# Designing a minibinder against a MarR family regulator

The target is a MarR family winged helix-turn-helix transcriptional regulator from Bacillota.

Target sequence: MNQEYQVLVVLDLLVTQMNKFASRKLKPYGIKFNELNIIRFIEKADGPVYQKTICQEFQLSHSTVVGIVFRLDDLGYLLIGNSRVDKRHTNVTITEKGKQLIQETEDIYQEIIGKMKVIISDEEMSTIIQSVDQIKELFK

Starting binder sequence: MENETEYFDINDPEDREKLYYYWRYVTRVKGVDISLEEFLELASGEVIFEDDDTLIVKGKRNGEEREKTF

The predicted pose of the binder on its target:
């Protein structure tokens, strides 16, 4: 059905629009929304994160992750180094500047969620999270 | 995660940026003393990177295969 195909178009458009919205607000920080998502992922890990783990979590190529992580290191949000436990692996940790970035940009996430909640209820939000999480696993 | 092999065209600006960051990795993390010019010369033509812990740069120049591990 042509109507069912439209779900693919509107989902793609929604992600694009949310990324643009967030990235415009992130311009003063020199980063894009996907890069902020990576910084927050590393902060939640509460310790060093291997680049391979980032590749797996975000479904990005190794060269893409290397570029992002080094650029974020250049900006002072992340720190790249070899693990003292396993020197064969390069790991990434968050800096104090990165932690402050997360604090200063929390309102961007809250604003996006707030816009969505004008349209959808808390129950619908939970259903969307669960359904999308299950659907994305079919494409792994 | 499986080892990843990537191909780079040094004439593509996006690929040159990725190779620049690989050079940053080699010099800053692995401590190898190599200039960007020397690294890009090694990477001229097709370049394959196989491991985030071991960077293997393979290229061809004048039909001769070249390989360097970092």
């Amino acid at each position: 059905m042509n109507q069912e195909y439209q779900v693919l178009v509107v989902l793609d458009l929604l992600v694009t629009q949310m990324n643009k919205f967030a990235s415009r607000k992130l311009k003063p920080y020199g980063i894009k929304f996907n890069e902020l998502n990576i910084i927050r992922f590393i902060e939640k890990a509460d310790g060093p994160v291997y680049q391979k783990t980032i590749c797996q979590e975000f479904q990005l190529s190794h060269s893409t992750v290397v570029g992002i992580v080094f650029r974020l290191d250049d900006l002072g949000y992340l720190l790249i180094g070899n693990s003292r436990v396993d020197k064969r692996h390069t790991n990434v940790t968050i800096t104090e500047k990165g932690k402050q970035l997360i604090q200063e940009t929390e309102d961007i996430y809250q604003e996006i969620i707030g816009k969505m909640k004008v349209i959808i209820s808390d129950e619908e939000m939970s259903t969307i999270i669960q359904s999308v999480d299950q659907i994305k696993e079919l494409f792994k | 995660m499986e080892n990843e092999t990537e191909y780079f065209d040094i004439n593509d600006p996006e690929d040159r940026e990725k190779l620049y960051y690989y050079w940053r990795y080699v010099t800053r993390v692995k401590g190898v003393d190599i200039s960007l010019e020397e690294f890009l010369e090694l990477a001229s033509g097709e370049v394959i990177f196989e491991d985030d812990d071991t960077l293997i740069v393979k290229g061809k120049r004048n039909g001769e295969e070249r390989e360097k591990t970092f």

All structures and binding effects described here are computed predictions, not experimental measurements.

1. The binder mutations Lys18→Thr/Asp52→Tyr reduce predicted binding relative to the starting design, which serves as the baseline. Lys18, in helix 1, originally rests against target Ser63, while loop residue Asp52 has no stable contact. The variant cannot be placed reliably on the target. Threonine may be too short to replace lysine, but the bulky new tyrosine could also be responsible.

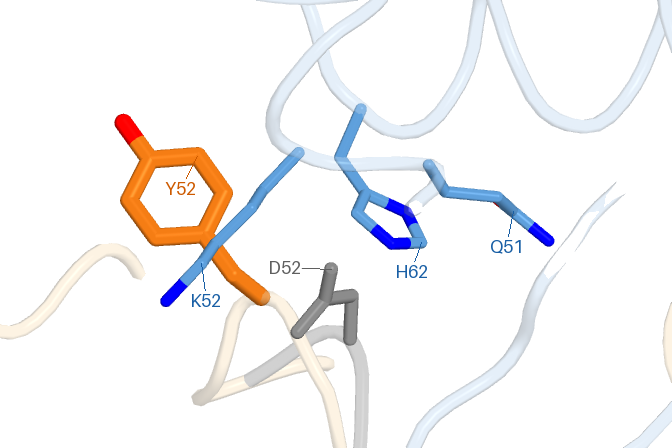
Asp52→Tyr near target Gln51, Lys52 and His62, with the old side chain gray, the new one orange and target residues blue. These views use one predicted model apiece and draw its polar contacts as dashes; a bond that most other predictions lack is treated as absent in the text.

2. With Phe8→Glu/Val29→Thr, the design ranks lower. In the baseline, loop residue Phe8 lies against target Ser63, and Val29 in helix 1 grazes target Phe70, Ile80, Asn82 and Thr90. No dependable bound structure emerges for the variant. Both mutations make a nonpolar side chain polar, which may make it more costly to bury.

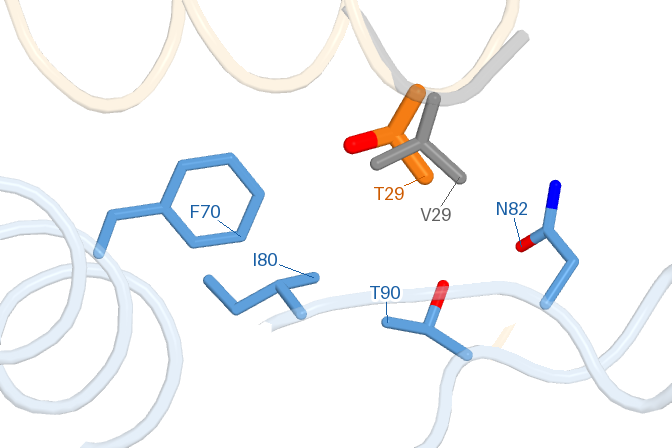
Val29→Thr beside target Phe70, Ile80, Asn82 and Thr90.

3. Arg28→Lys/Glu64→Lys leaves predicted binding essentially unchanged, and the baseline is kept. Arg28 in helix 1 forms salt bridges with target Asp73 and Asp74; lysine retains the Asp73 bridge and leans on target Phe70. Binder position 64, in strand 4, makes no lasting contact either way, while binder Asp52 gains contact with target Lys52. Either positive side chain appears to suit the acidic patch.

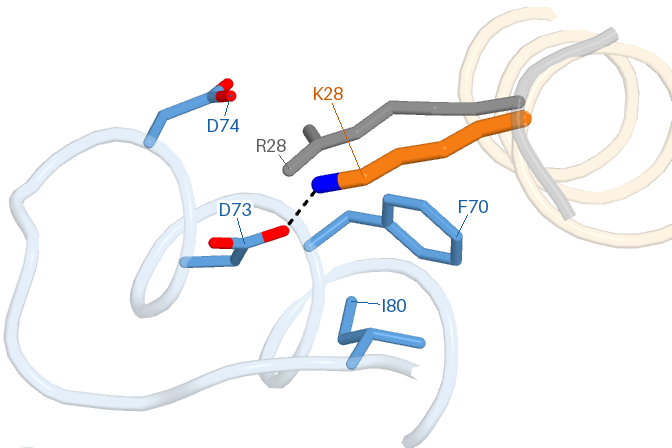
Arg28→Lys with target Phe70, Asp73, Asp74 and Ile80.

4. The helix 1 variant Tyr21→Leu/Arg24→Gln ranks lower. Tyr21 normally covers target Gly67 and Phe70, and Arg24 touches the same phenylalanine while pairing with target Asp74. The variant's binding geometry is uncertain. Glycine leaves room on a helix surface for a flat ring, which leucine may fill poorly, and neutral glutamine cannot form a salt bridge. Either loss could explain the result.

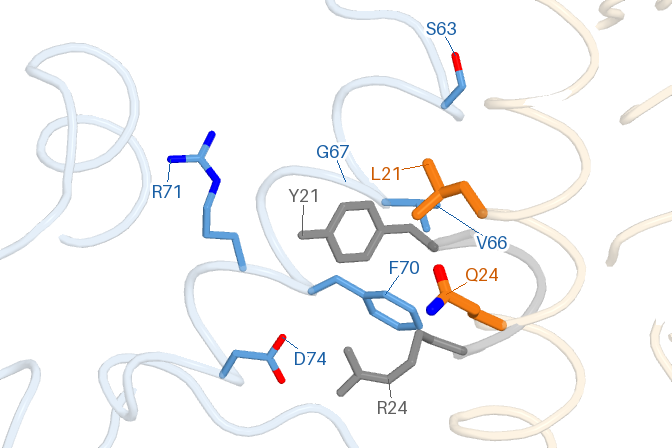
Tyr21→Leu/Arg24→Gln facing target Val66, Gly67, Phe70, Arg71 and Asp74.

5. Lys18→Leu/Ile48→Glu reduces predicted binding. The first mutation replaces the lysine that meets target Ser63, and the second puts a charge on strand 2, at a site with no regular target contact. Without a reliable model of the new complex, an interface effect cannot be distinguished from a disturbance of the binder's own fold.

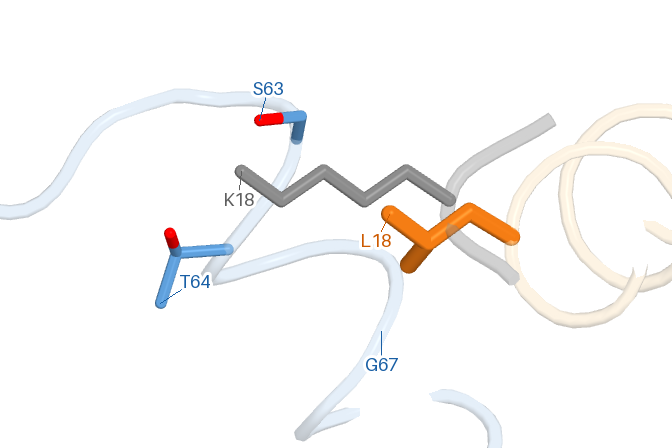
Lys18→Leu near target Ser63, Thr64 and Gly67.

6. The variant carrying Leu42→Ile/Glu46→Lys ranks below the baseline. Neither Leu42 in helix 2 nor Glu46 in strand 2 consistently touches the target, yet the variant has no well-defined binding mode. The contacts do not explain this result.

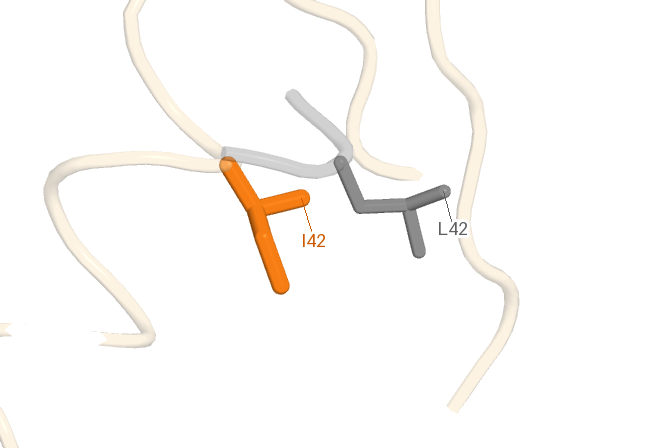
Leu42→Ile, with no target residue close enough to be drawn.

7. After Glu4→Gln/Phe8→Met, predicted binding is reduced. Glu4, in strand 1, sits against target Ser61 and His62 and hydrogen-bonds to the His62 backbone, while binder Phe8 meets target Ser63. The new contacts cannot be assigned with confidence. These mutations roughly preserve size, so the missing charge or the missing ring may be what matters.

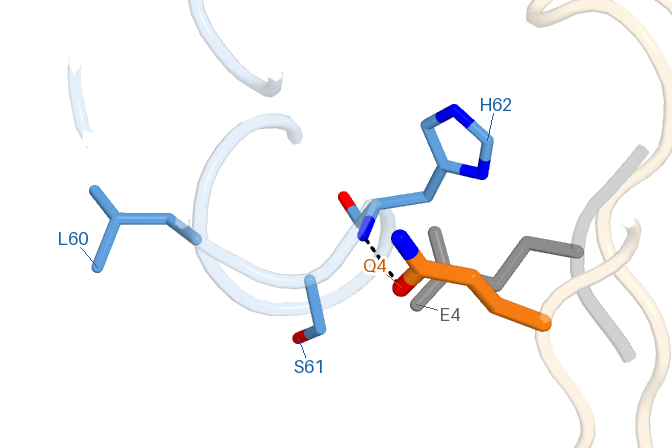
Glu4→Gln alongside target Leu60, Ser61 and His62.

8. Glu2→Tyr/Phe49→Met improves predicted binding, and both mutations enter the baseline. Neither original residue has a stable target contact. Now Tyr2, in a loop, lies against target Lys52, and Met49, in strand 2, reaches target His62, although binder Asp53 loses its packing against target His89. An aromatic ring suits the long hydrocarbon portion of lysine, and flexible methionine can fit around a histidine ring. Either or both may supply the gain.

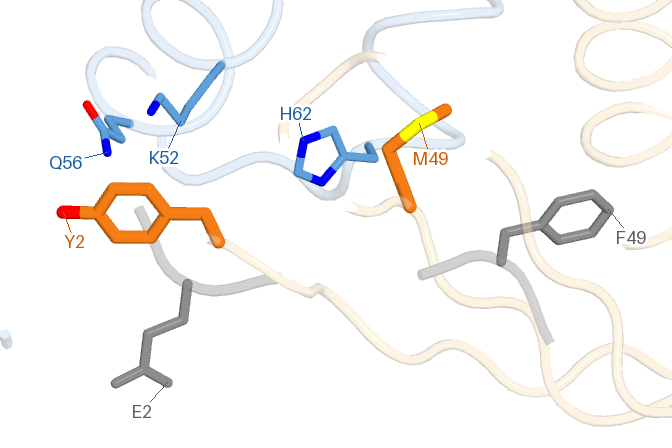
Glu2→Tyr/Phe49→Met with target Lys52, Gln56 and His62.

9. Tyr2→Lys/Lys18→Leu ranks far below the new baseline. It removes the tyrosine resting on target Lys52 and the lysine touching target Ser63, and no convincing complex is predicted. A lysine at binder position 2 could repel target Lys52, although Lys18→Leu also appears in variant 5 and may share the responsibility.

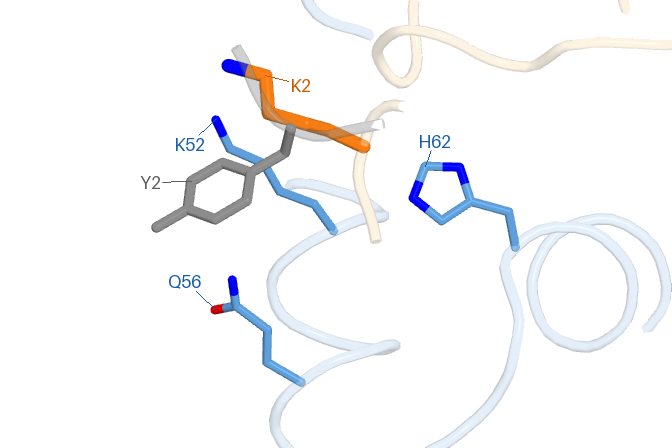
Tyr2→Lys near target Lys52, Gln56 and His62.

10. With Tyr2→Lys/Lys18→Tyr, predicted binding is sharply reduced. The binder residues that meet target Lys52 and Ser63 are again replaced, and the bound orientation is again unresolved. The similar outcomes with leucine and tyrosine at position 18 cast suspicion on the shared Tyr2→Lys, but both variants also lack Lys18, so the cause is not isolated.

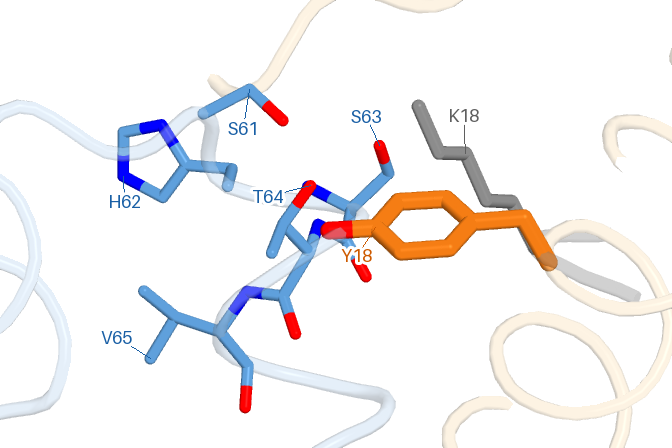
Lys18→Tyr, superimposed on the baseline's pose, near target Ser61 through Val65.

11. Tyr25→Phe/Ser44→Asn ranks higher and becomes the baseline. Tyr25, in helix 1, hydrogen-bonds to target Thr90 in the starting design, but by variant 8 it only contacts target Phe70. Phe25 packs against both, suggesting that a ring without the hydroxyl settles more easily here. Binder Tyr21 also gains contact with target Arg71, while binder Arg28 loses contact with target Phe70. Loop position 44 stays out of the interface, though an indirect contribution is possible.

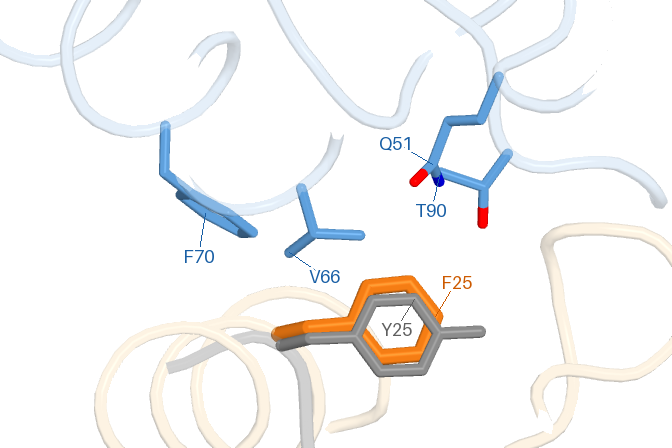
Tyr25→Phe among target Gln51, Val66, Phe70 and Thr90.

12. Glu4→Ser/Tyr21→Phe reduces predicted binding. Ser4 still touches target His62 but loses the glutamate's hydrogen bonds to that residue and its contact with target Ser61. Phe21 keeps the tyrosine's contacts with target Val66, Gly67, Phe70 and Arg71, and binder Arg28 gains a salt bridge to target Asp74. The visible losses point toward the shorter side chain at position 4, without excluding a role for the Tyr21 hydroxyl.

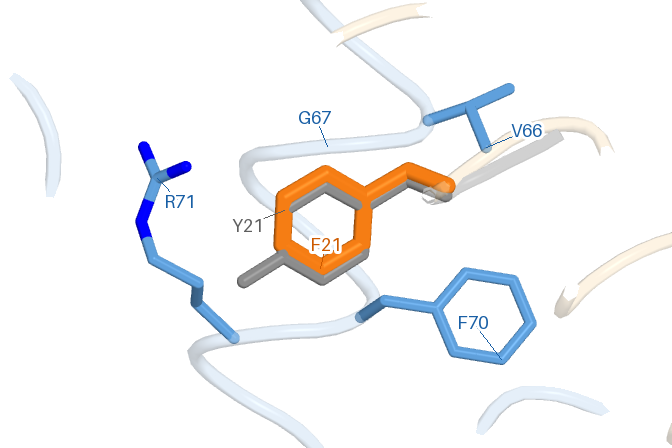
Tyr21→Phe against target Val66, Gly67, Phe70 and Arg71.

13. The pair Lys18→His/Asp52→Gln ranks lower. Histidine preserves the contact with target Ser63. In this baseline, Asp52 nestles against target Gln51 and Lys52 and hydrogen-bonds to the backbone of both, whereas Gln52 engages only Lys52. Binder Tyr21 also loses contact with target Arg71. A short, negative side chain may fit this site better, although the histidine could contribute to the decline.

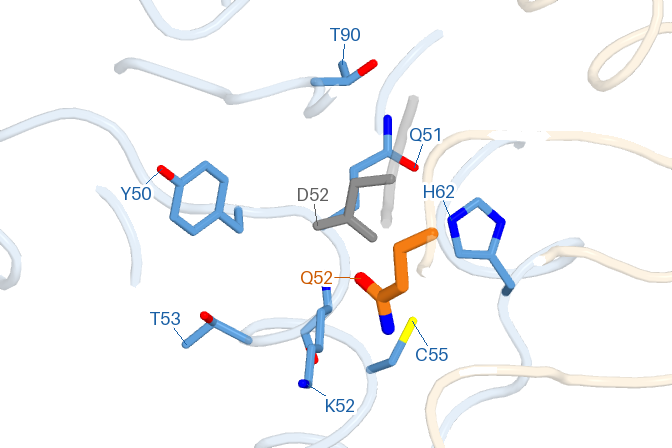
Asp52→Gln and nearby target residues, including Gln51, Lys52 and Cys55.

14. Glu6→Ile/Phe8→Asp greatly reduces predicted binding. Glu6, in strand 1, hydrogen-bonds to target Ser61 and Ser63, including the Ser63 backbone. An isoleucine side chain can make none of these bonds, and Asp8 puts a charge where a ring lay against target Ser63. The variant has no trustworthy docked structure, plausibly because its hold on these serines is disrupted.

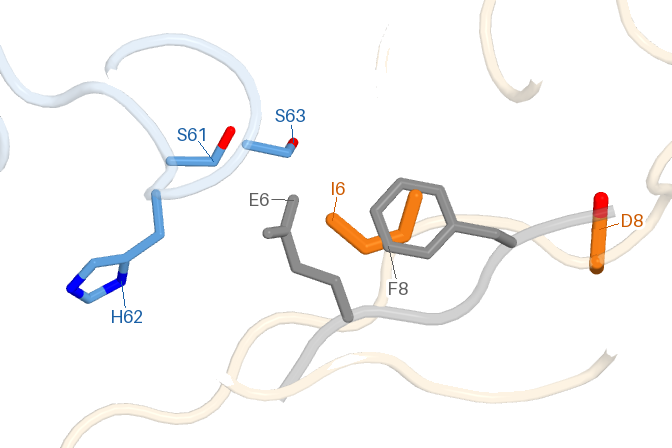
Glu6→Ile/Phe8→Asp, superimposed on the baseline's pose, beside target Ser61, His62 and Ser63.

15. With Glu6→Leu/Phe25→Ser, the design ranks far lower. Leucine, like isoleucine, cannot reproduce the glutamate's hydrogen bonds to target Ser61 and Ser63. Serine is small and polar, and probably cannot fill the space that Phe25 occupies against target Phe70 and Thr90. The binder's placement is uncertain, and the two effects cannot be separated.

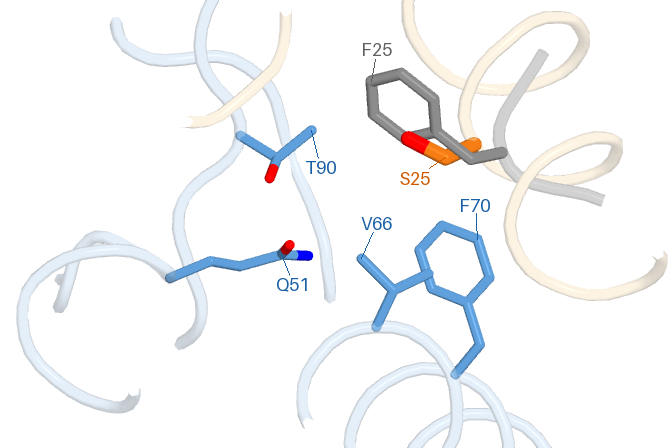
Phe25→Ser near target Gln51, Val66, Phe70 and Thr90.

16. Val29→Leu/Glu50→Asp greatly improves predicted binding, and both mutations are kept. Val29 only brushes target Phe70, Ile80 and Thr90. Leu29 packs against these and target Gly81, and its backbone hydrogen-bonds to target Asn82, so the longer side chain appears to fill a largely nonpolar recess. Position 50, in strand 2, has no persistent contact before or after, but its neighbors gain several: the Asp51 backbone hydrogen-bonds to target His89, Asp52 forms a salt bridge with target Arg88, and Asp53 hydrogen-bonds to the backbone of target Thr90. Binder Glu4, meanwhile, releases target His62. Asp50 may help reposition the adjoining loop, so leucine cannot take sole credit.

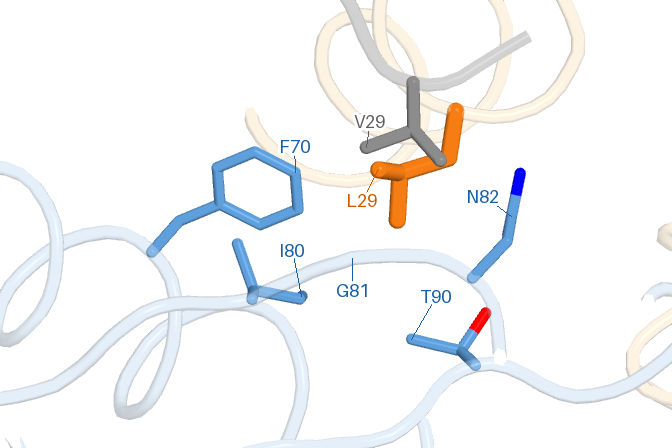
Val29→Leu with target Phe70, Ile80, Gly81, Asn82 and Thr90.

Variant 16 is the best design overall and ranks far higher than the start. It carries Glu2→Tyr/Tyr25→Phe/Val29→Leu/Ser44→Asn/Phe49→Met/Glu50→Asp.

Final binder sequence: MYNETEYFDINDPEDREKLYYYWRFVTRLKGVDISLEEFLELANGEVIMDDDDTLIVKGKRNGEEREKTF

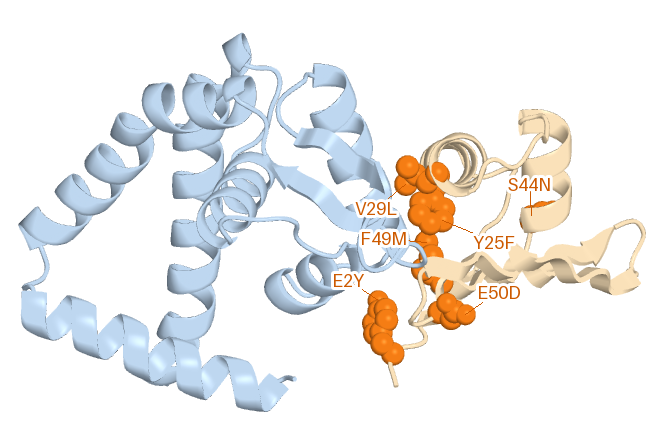
The final complex, with the target pale blue, the binder pale orange and side chains that differ from the start as orange spheres.

The predictions favor a binder whose helix surrounds target Phe70 with large side chains: tyrosine at 21 over target Gly67, phenylalanine at 25, and leucine at 29 reaching toward target Ile80 and Thr90. Positive residues at binder positions 24 and 28 complement target Asp74 and Asp73, with either arginine or lysine tolerated at 28.

Around target Ser61, His62 and Ser63, the favored arrangement is a hydrogen-bonding glutamate at binder position 6, supported by packing from Phe8, Lys18, Tyr22 and Met49. Binder Tyr2 spans target Lys52 and His62. Aspartates at binder positions 51 to 53 complete the interface, pairing with target Lys52 and Arg88 and hydrogen-bonding to target His89 and Thr90.

The predictions argue against lysine at binder position 2, nonpolar residues at 6, acidic residues at 8, small polar residues at 25 or 29, and replacement of Glu4, Lys18, Tyr21 or Asp52. Because every variant pairs two mutations, each of these single-position preferences remains an inference.